# Mutating a nanobody against ENPP4

The target is human ENPP4 (UniProt Q9Y6X5): LPPKLLLVSFDGFRADYLKNYEFPHLQNFIKEGVLVEHVKNVFITKTFPNHYSIVTGLYEESHGIVANSMYDAVTKKHFSDSNDKDPFWWNEAVPIWVTNQLQENRSSAAAMWPGTDVPIHDTISSYFMNYNSSVSFEERLNNITMWLNNSNPPVTFATLYWEEPDASGHKYGPEDKENMSRVLKKIDDLIGDLVQRLKMLGLWENLNVIITSDHGMTQCSQDRLINLDSCIDHSYYTLIDLSPVAAILPKINRTEVYNKLKNCSPHMNVYLKEDIPNRFYYQHNDRIQPIILVADEGWTIVLNESSQKLGDHGYDNSLPSMHPFLAAHGPAFHKGYKHSTINIVDIYPMMCHILGLKPHPNNGTFGHTKCLLVDQWCI

The starting nanobody, numbered sequentially along its chain: EVQLVESGGGVVQPGRSLRLSCAASGFTVSSNWMGWVRQAPGKGLEWIGDIYSGGSRFYNPSLKSLVTISRDDSTNTLYLQMNSLRAEDTAIYYCATGKDYYPLAFDIWGKGTLVTVSS

This is the structural model for those sequences.
């Protein structure tokens, strides 16, 4: 019988929260499994791009979800949190749930993972929830576990997504110890319930479970604002995305727009598309705009006003504050093993290996994760 | 010592609602797996639902639209709300807690409270 895998994301779970807060349930999970202390995510360090990178093994320029807000000039299509259902945006890659769904005698299930309520290459998981942030974690968990336990053909790959601690991280900032402690305790309680539910249903011993996240969070401040309106008139460009990576579509000569922006703030780098650093792997897609602005950590790009966010993400992916973690438990994984770092794109070929799926071409390196797995020789 | 004491049973007419209480001592309801089980006359035990230590609730599918489990930290009490009661809901209702995570694996049980649904 094919192995089963549940992939869980708690959005915005910064890697060092594990060291700075108490997680009795997650620590028990790790103790009997594996931990990767830092996962180097993809630039830009935003939710939609990184969730799709996990399940495709591709950099953003290759999978086409290059930001949470995008524009395609040829089709005149816009993508956003509230306008993300057109398969056009998602079809530049094949996510693992599509590959799994197409296997004989298997199916996929999804509880709110970004993209799973969209038919991609005309394929959608046999079991899924349409995205609705009002649906409780317990309802998401109940659906996913019932599908894992009671489906024919069996569900062998399942995803589960939860919006915290990202939402609270934006609201309070990661330095607000009192509020973040309360939020993170609730998340740990939910992880405890997840494990308890899997044990109750007899799934725990034979199910592989990955708990991870898409990015971290950094502290913002009203003292760290970059006011674009003080540097350039709105009439010279169309703003596709604002902060901390602004995507600028010039309405006049691109060089003129660049020249107006390049000295706007010492706390912001301004890149022509061809000058974006190679290490970002963020250049070769038409959805990436001709000029991008990259704020320094903790700085917020605004048009004319204060920011309501006290924490944010999307910054340079070399920053430790942008990195999530990965923990895993199950028959495929060692017990009590800690690993320092992997790339987020490495998760995909590891998952394909666990499920016995042939990976599509991707940017991940199986060798980076093989020490986590019991069936691999680790050197 | 851990004790569970159910209350709120009695005779009730069909179609009515009833809330059962389970007062706990010797441990904290908000940090423990707890559940409700019933036994109709001449029948086996029937699981009603659980509340997990983290607050997630799971129900017997045949009862899920009719029941709600909740708990109150300030009174250390577990509740079972039952709606639209029918004659077949006549049973002794138990609350329970335990360490093991499999169905009906509760270690500690209350003595039960009788609910009779009768016109």

All structures and outcomes here are computational predictions, not measurements.

## 1. Ser31Asp + Ser53Tyr + Tyr102Gln

Here Ser31Asp + Ser53Tyr + Tyr102Gln is examined, and predicted binding is greatly enhanced. The starting nanobody has no reliable docking position, whereas this mutant settles onto a helical patch and becomes the incumbent.

Tyr53 in CDR2 lies against target His25, Asp189, Gly192 and Gln196, with a hydrogen bond to Gln196 and a backbone hydrogen bond to Asp193. Asp31 in CDR1 and Gln102 in CDR3 only graze target Lys185 and Met200, respectively. Tyrosine offers much more packing surface than serine, which plausibly helps, though no mutation is tested alone.

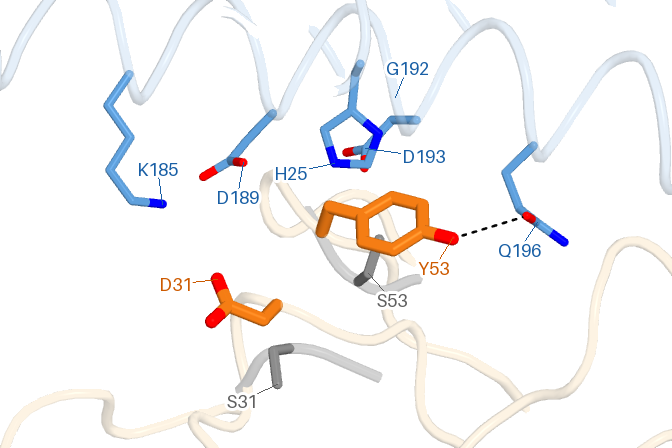
Ser53Tyr + Ser31Asp, old side chains gray and new ones orange, with target His25, Lys185, Asp189, Asp193 and Gln196 in blue. Each close-up shows one of several predicted models, with close polar atoms joined by dashes; a bond that most other predictions lack is treated as absent in the text.

## 2. Trp33Tyr + Gly54Asn + Arg57Tyr + Lys99Asn

The Trp33Tyr + Gly54Asn + Arg57Tyr + Lys99Asn mutant is predicted to bind far less tightly than the incumbent, and cannot be placed reliably.

In the incumbent, Trp33 rests on target Gln196 and Met200, Gly54 makes backbone hydrogen bonds to target Lys186 and Asp193, and Arg57 forms a salt bridge with target Glu138. Binder Lys99 has no stable contact. Tyrosine cannot keep that salt bridge, and asparagine may crowd the close approach that glycine allows.

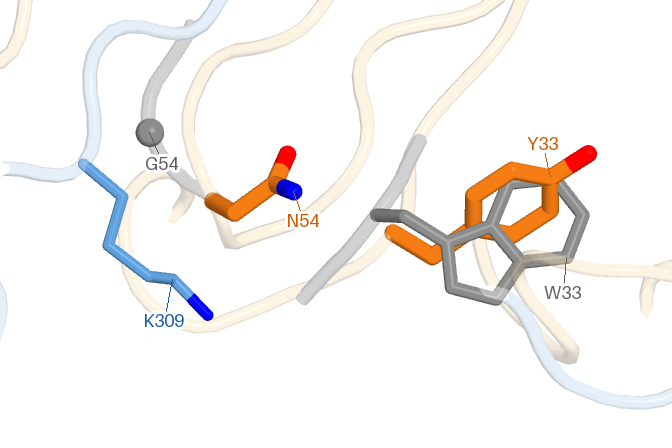
Gly54Asn + Trp33Tyr with target Lys309, the old binder overlaid on the new pose.

## 3. Trp33His + Tyr52Lys + Tyr101Met

Trp33His + Tyr52Lys + Tyr101Met vs. the incumbent: much weaker in the prediction, with no dependable binding mode.

Besides shrinking binder Trp33, this removes the Tyr52 ring from target Asp193, Gln196 and Arg197, and the Tyr101 ring from target Lys199. Flat rings pack well along such side chains, so lost aromatic surface is a reasonable explanation.

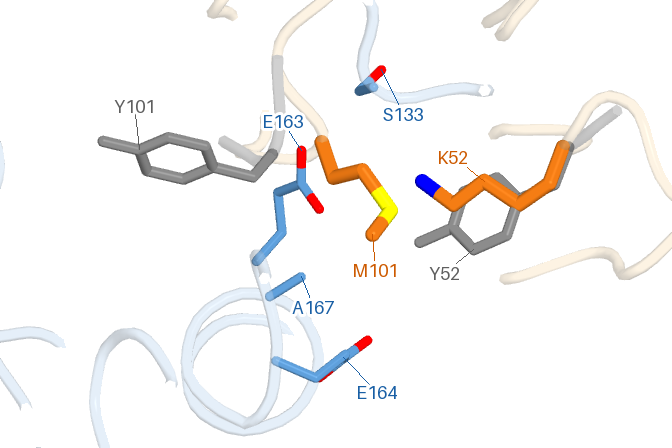
Tyr101Met + Tyr52Lys with target Ser133, Glu163, Glu164 and Ala167, the old binder overlaid on the new pose.

## 4. Asp31Ser + Thr97Lys + Gln102Glu + Pro103Ser + Leu104Ile

Expected effect on affinity of Asp31Ser + Thr97Lys + Gln102Glu + Pro103Ser + Leu104Ile: slightly beneficial. This mutant becomes the incumbent.

In CDR3, the negative Glu102 pairs with target Lys199, and Ile104 packs against target Lys199 and Met200. Ser103 trades proline's packing on target Met200 for a backbone hydrogen bond to Gln196. Binder Ser31 and Lys97 make no lasting contact, and Tyr101 loses its packing on target Lys199, perhaps offsetting some of the gain.

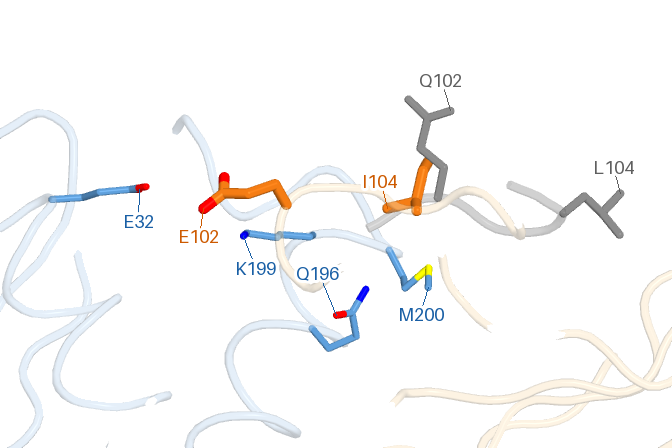
Leu104Ile + Gln102Glu with target Glu32, Gln196, Lys199 and Met200, the old binder overlaid on the new pose.

## 5. Gly35Ser + Gly55Arg

Model output for Gly35Ser + Gly55Arg: essentially unaltered binding, so the incumbent stays.

Binder position 35 has no steady contact either way. Arg55 gives up glycine's backbone hydrogen bond to target Asp193 and merely brushes it and Glu138, so nearby opposite charges do not guarantee a salt bridge. Binder Tyr53 also leaves target Gln196. The contacts don't explain why these losses cost so little.

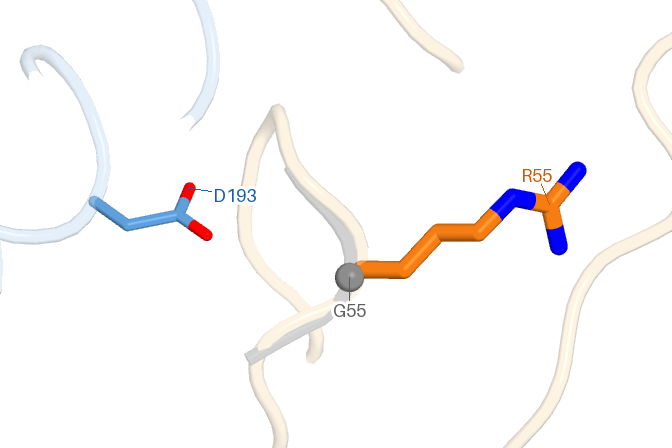
Gly55Arg with target Asp193.

## 6. Tyr53Arg + Tyr101Ser

Next comes Tyr53Arg + Tyr101Ser, which sharply diminishes predicted binding and leaves the placement uncertain.

The incumbent's Tyr53 packs broadly, while its Tyr101 packs against and hydrogen-bonds to target Asn28. Flexible arginine and small serine are probably poor substitutes for these rings, though their effects cannot be separated.

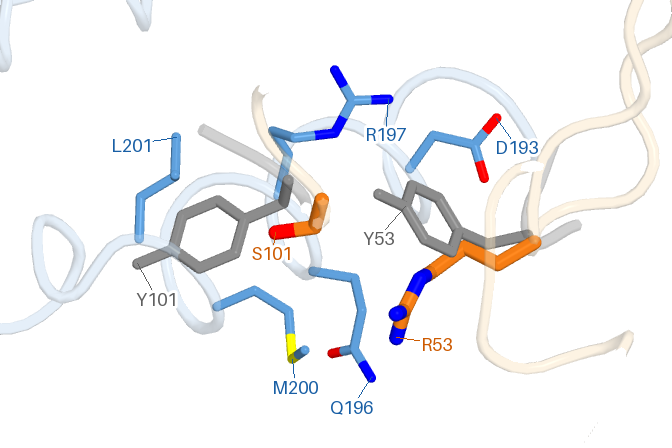
Tyr53Arg + Tyr101Ser with target Asp193, Gln196, Arg197 and Met200, the old binder overlaid on the new pose.

## 7. Ser31Tyr + Gly35Ser

The Ser31Tyr + Gly35Ser mutant is predicted to bind about as tightly as the incumbent, and is not kept.

Tyr31 only skims target Lys185, as aspartate did, suggesting a peripheral position. Packing on target Lys199 passes from binder Ile104 to Ser103, and binder Tyr53 loses target Gln196.

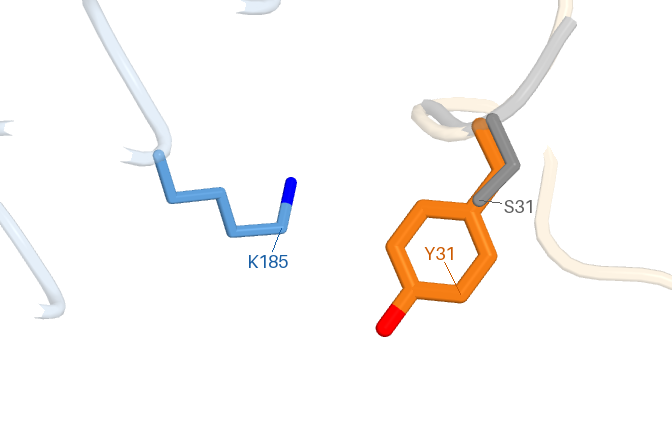
Ser31Tyr with target Lys185.

## 8. Phe58Glu + Ser103Gln

Phe58Glu + Ser103Gln vs. the incumbent: far weaker as modelled, with no trustworthy pose.

The incumbent's Phe58, in CDR2, sits against target Leu141, Asn142 and Arg197. Glutamate would put a charge on that partly greasy surface, which is probably costly. Glutamine may also fit poorly where binder Ser103 approaches target Gln196.

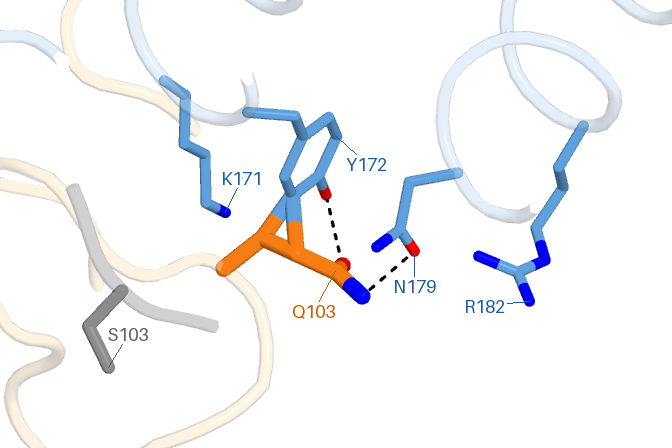
Ser103Gln with target Lys171, Tyr172, Asn179 and Arg182, the old binder overlaid on the new pose.

## 9. Trp33Phe + Gly35Ser

Predicted effect on affinity of Trp33Phe + Gly35Ser: beneficial. Both CDR1 mutations join the incumbent.

Phe33 covers target Gln196 and Met200 as tryptophan did, and Ser35 makes no stable contact. The differences appear in CDR3. Tyr101 shifts its packing from target Asn28 to Pro24, while Glu102 gains a hydrogen bond to target His25 and a backbone one to Lys199. The smaller ring, the serine or both may let this loop settle differently.

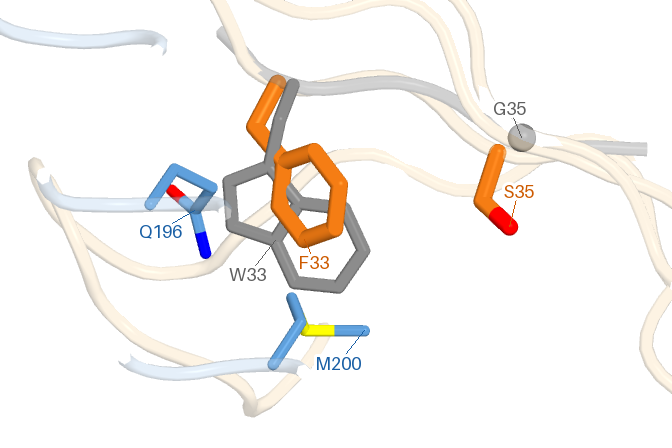
Trp33Phe + Gly35Ser with target Gln196 and Met200.

## 10. Phe33Trp + Asp50Asn

Model output for Phe33Trp + Asp50Asn: slightly impaired binding.

Trp33 keeps the ring's usual partners, and binder position 50 grazes target Met200 with or without its charge. However, binder Tyr101 loses target Pro24 and His25 while regaining packing on Asn28, and binder Glu102 loses its bond to target His25. This partial reversal of the CDR3 shift may explain the dip.

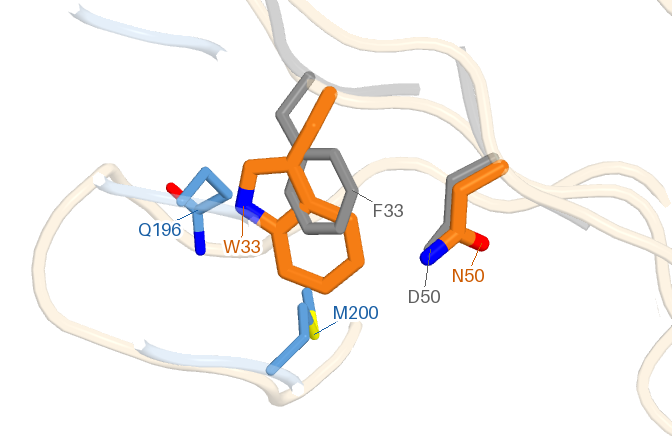
Phe33Trp + Asp50Asn with target Gln196 and Met200.

## 11. Phe33Trp + Ser103Tyr

Here the mutant is Phe33Trp + Ser103Tyr, and computed binding is greatly diminished.

Tyr103 reaches target Lys199, Trp204 and Glu205, hydrogen-bonding to the last, but serine's backbone bond to target Gln196 disappears. Binder Tyr53 also loses Gln196, and Tyr101 loses target Pro24. The bulky ring seems to win its contacts by disturbing the rest of the interface.

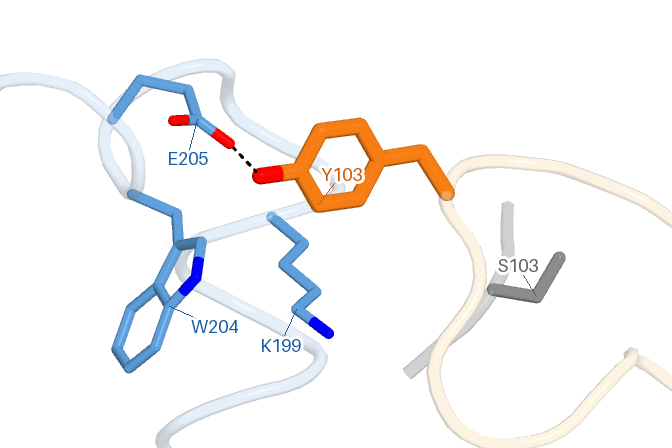
Ser103Tyr with target Lys199, Trp204 and Glu205, the old binder overlaid on the new pose.

## 12. Phe33Trp + Lys99Glu

The Phe33Trp + Lys99Glu mutant is expected to bind less tightly than the incumbent.

Neither residue at CDR3 position 99 contacts the target steadily. As in mutant 10, the loop loses contacts with target Pro24 and His25. Binder Glu102 now also sits near target Glu32, and repulsion between them may add to the penalty.

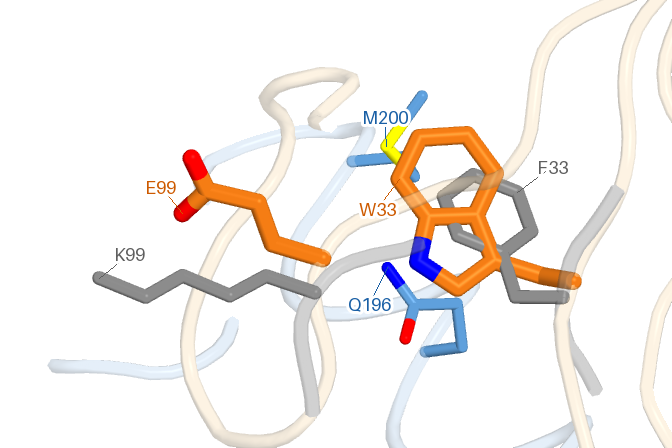
Phe33Trp + Lys99Glu with target Gln196 and Met200.

## 13. Phe33Trp + Ser103Asp

Phe33Trp + Ser103Asp vs. the incumbent: predicted to be much weaker, with no convincing docking position.

Other Trp33 designs dock well, so suspicion falls on Asp103. It puts a second negative charge beside binder Glu102, and may disrupt the backbone bond to target Gln196.

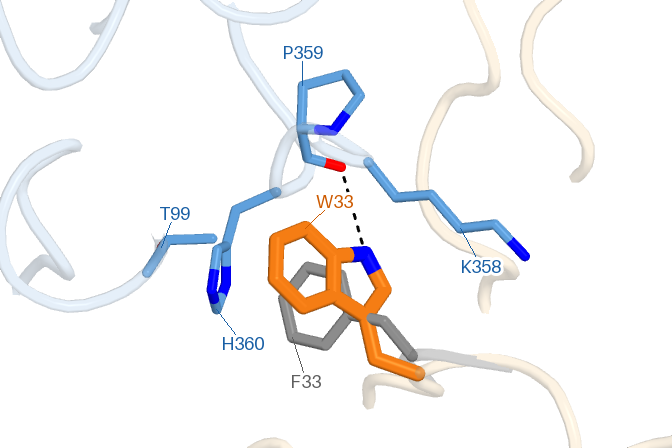
Phe33Trp with target Thr99, Lys358, Pro359 and His360, the old binder overlaid on the new pose.

## 14. Phe33Trp + Arg57Lys

Effect on affinity of Phe33Trp + Arg57Lys: little or none expected. The incumbent stays.

Lys57 preserves both the salt bridge and the backbone hydrogen bond to target Glu138, so either positive residue appears to serve. Binder Trp33 returns without a net penalty, which cautions against crediting mutant 9 to phenylalanine alone.

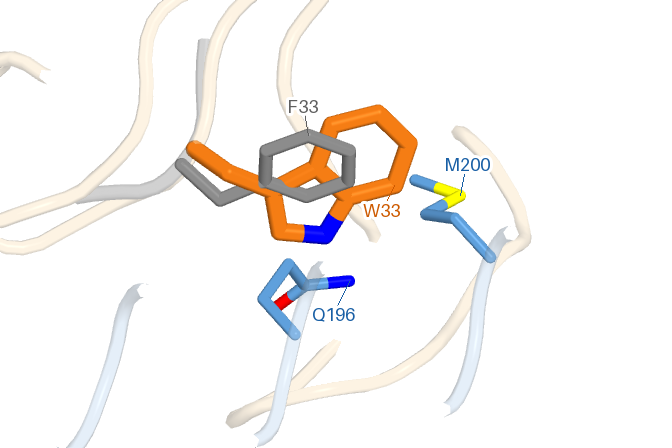
Phe33Trp with target Gln196 and Met200.

## What this target wants

The best design is mutant 9, predicted to bind far better than the start. It carries Trp33Phe + Gly35Ser + Ser53Tyr + Thr97Lys + Tyr102Glu + Pro103Ser + Leu104Ile.

Its sequence: EVQLVESGGGVVQPGRSLRLSCAASGFTVSSNFMSWVRQAPGKGLEWIGDIYYGGSRFYNPSLKSLVTISRDDSTNTLYLQMNSLRAEDTAIYYCAKGKDYESIAFDIWGKGTLVTVSS

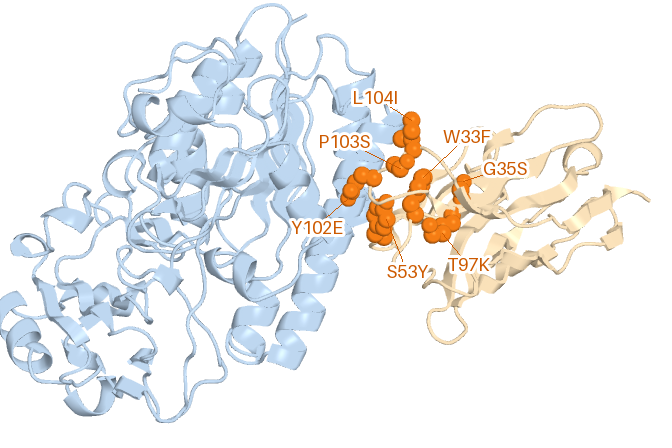
The final complex, target pale blue and binder pale orange, with side chains that differ from the start as orange spheres.

The predictions favor aromatic rings laid across the target's helices, at binder positions 33, 52, 53, 58 and 101. In CDR2, they also favor small Gly54 and Ser56 hydrogen-bonding to target Asp193, and a positive residue at 57 facing target Glu138. In CDR3, they favor Glu102 bonding to target His25 and Asn28, a small neutral Ser103 beside target Gln196, and hydrophobic Ile104 against target Lys199 and Met200.

They disfavor replacing those rings with charged or small residues, putting larger or acidic side chains at binder position 103, and possibly glutamate at 99. Every mutant combines several mutations, so these preferences for individual positions remain inferences.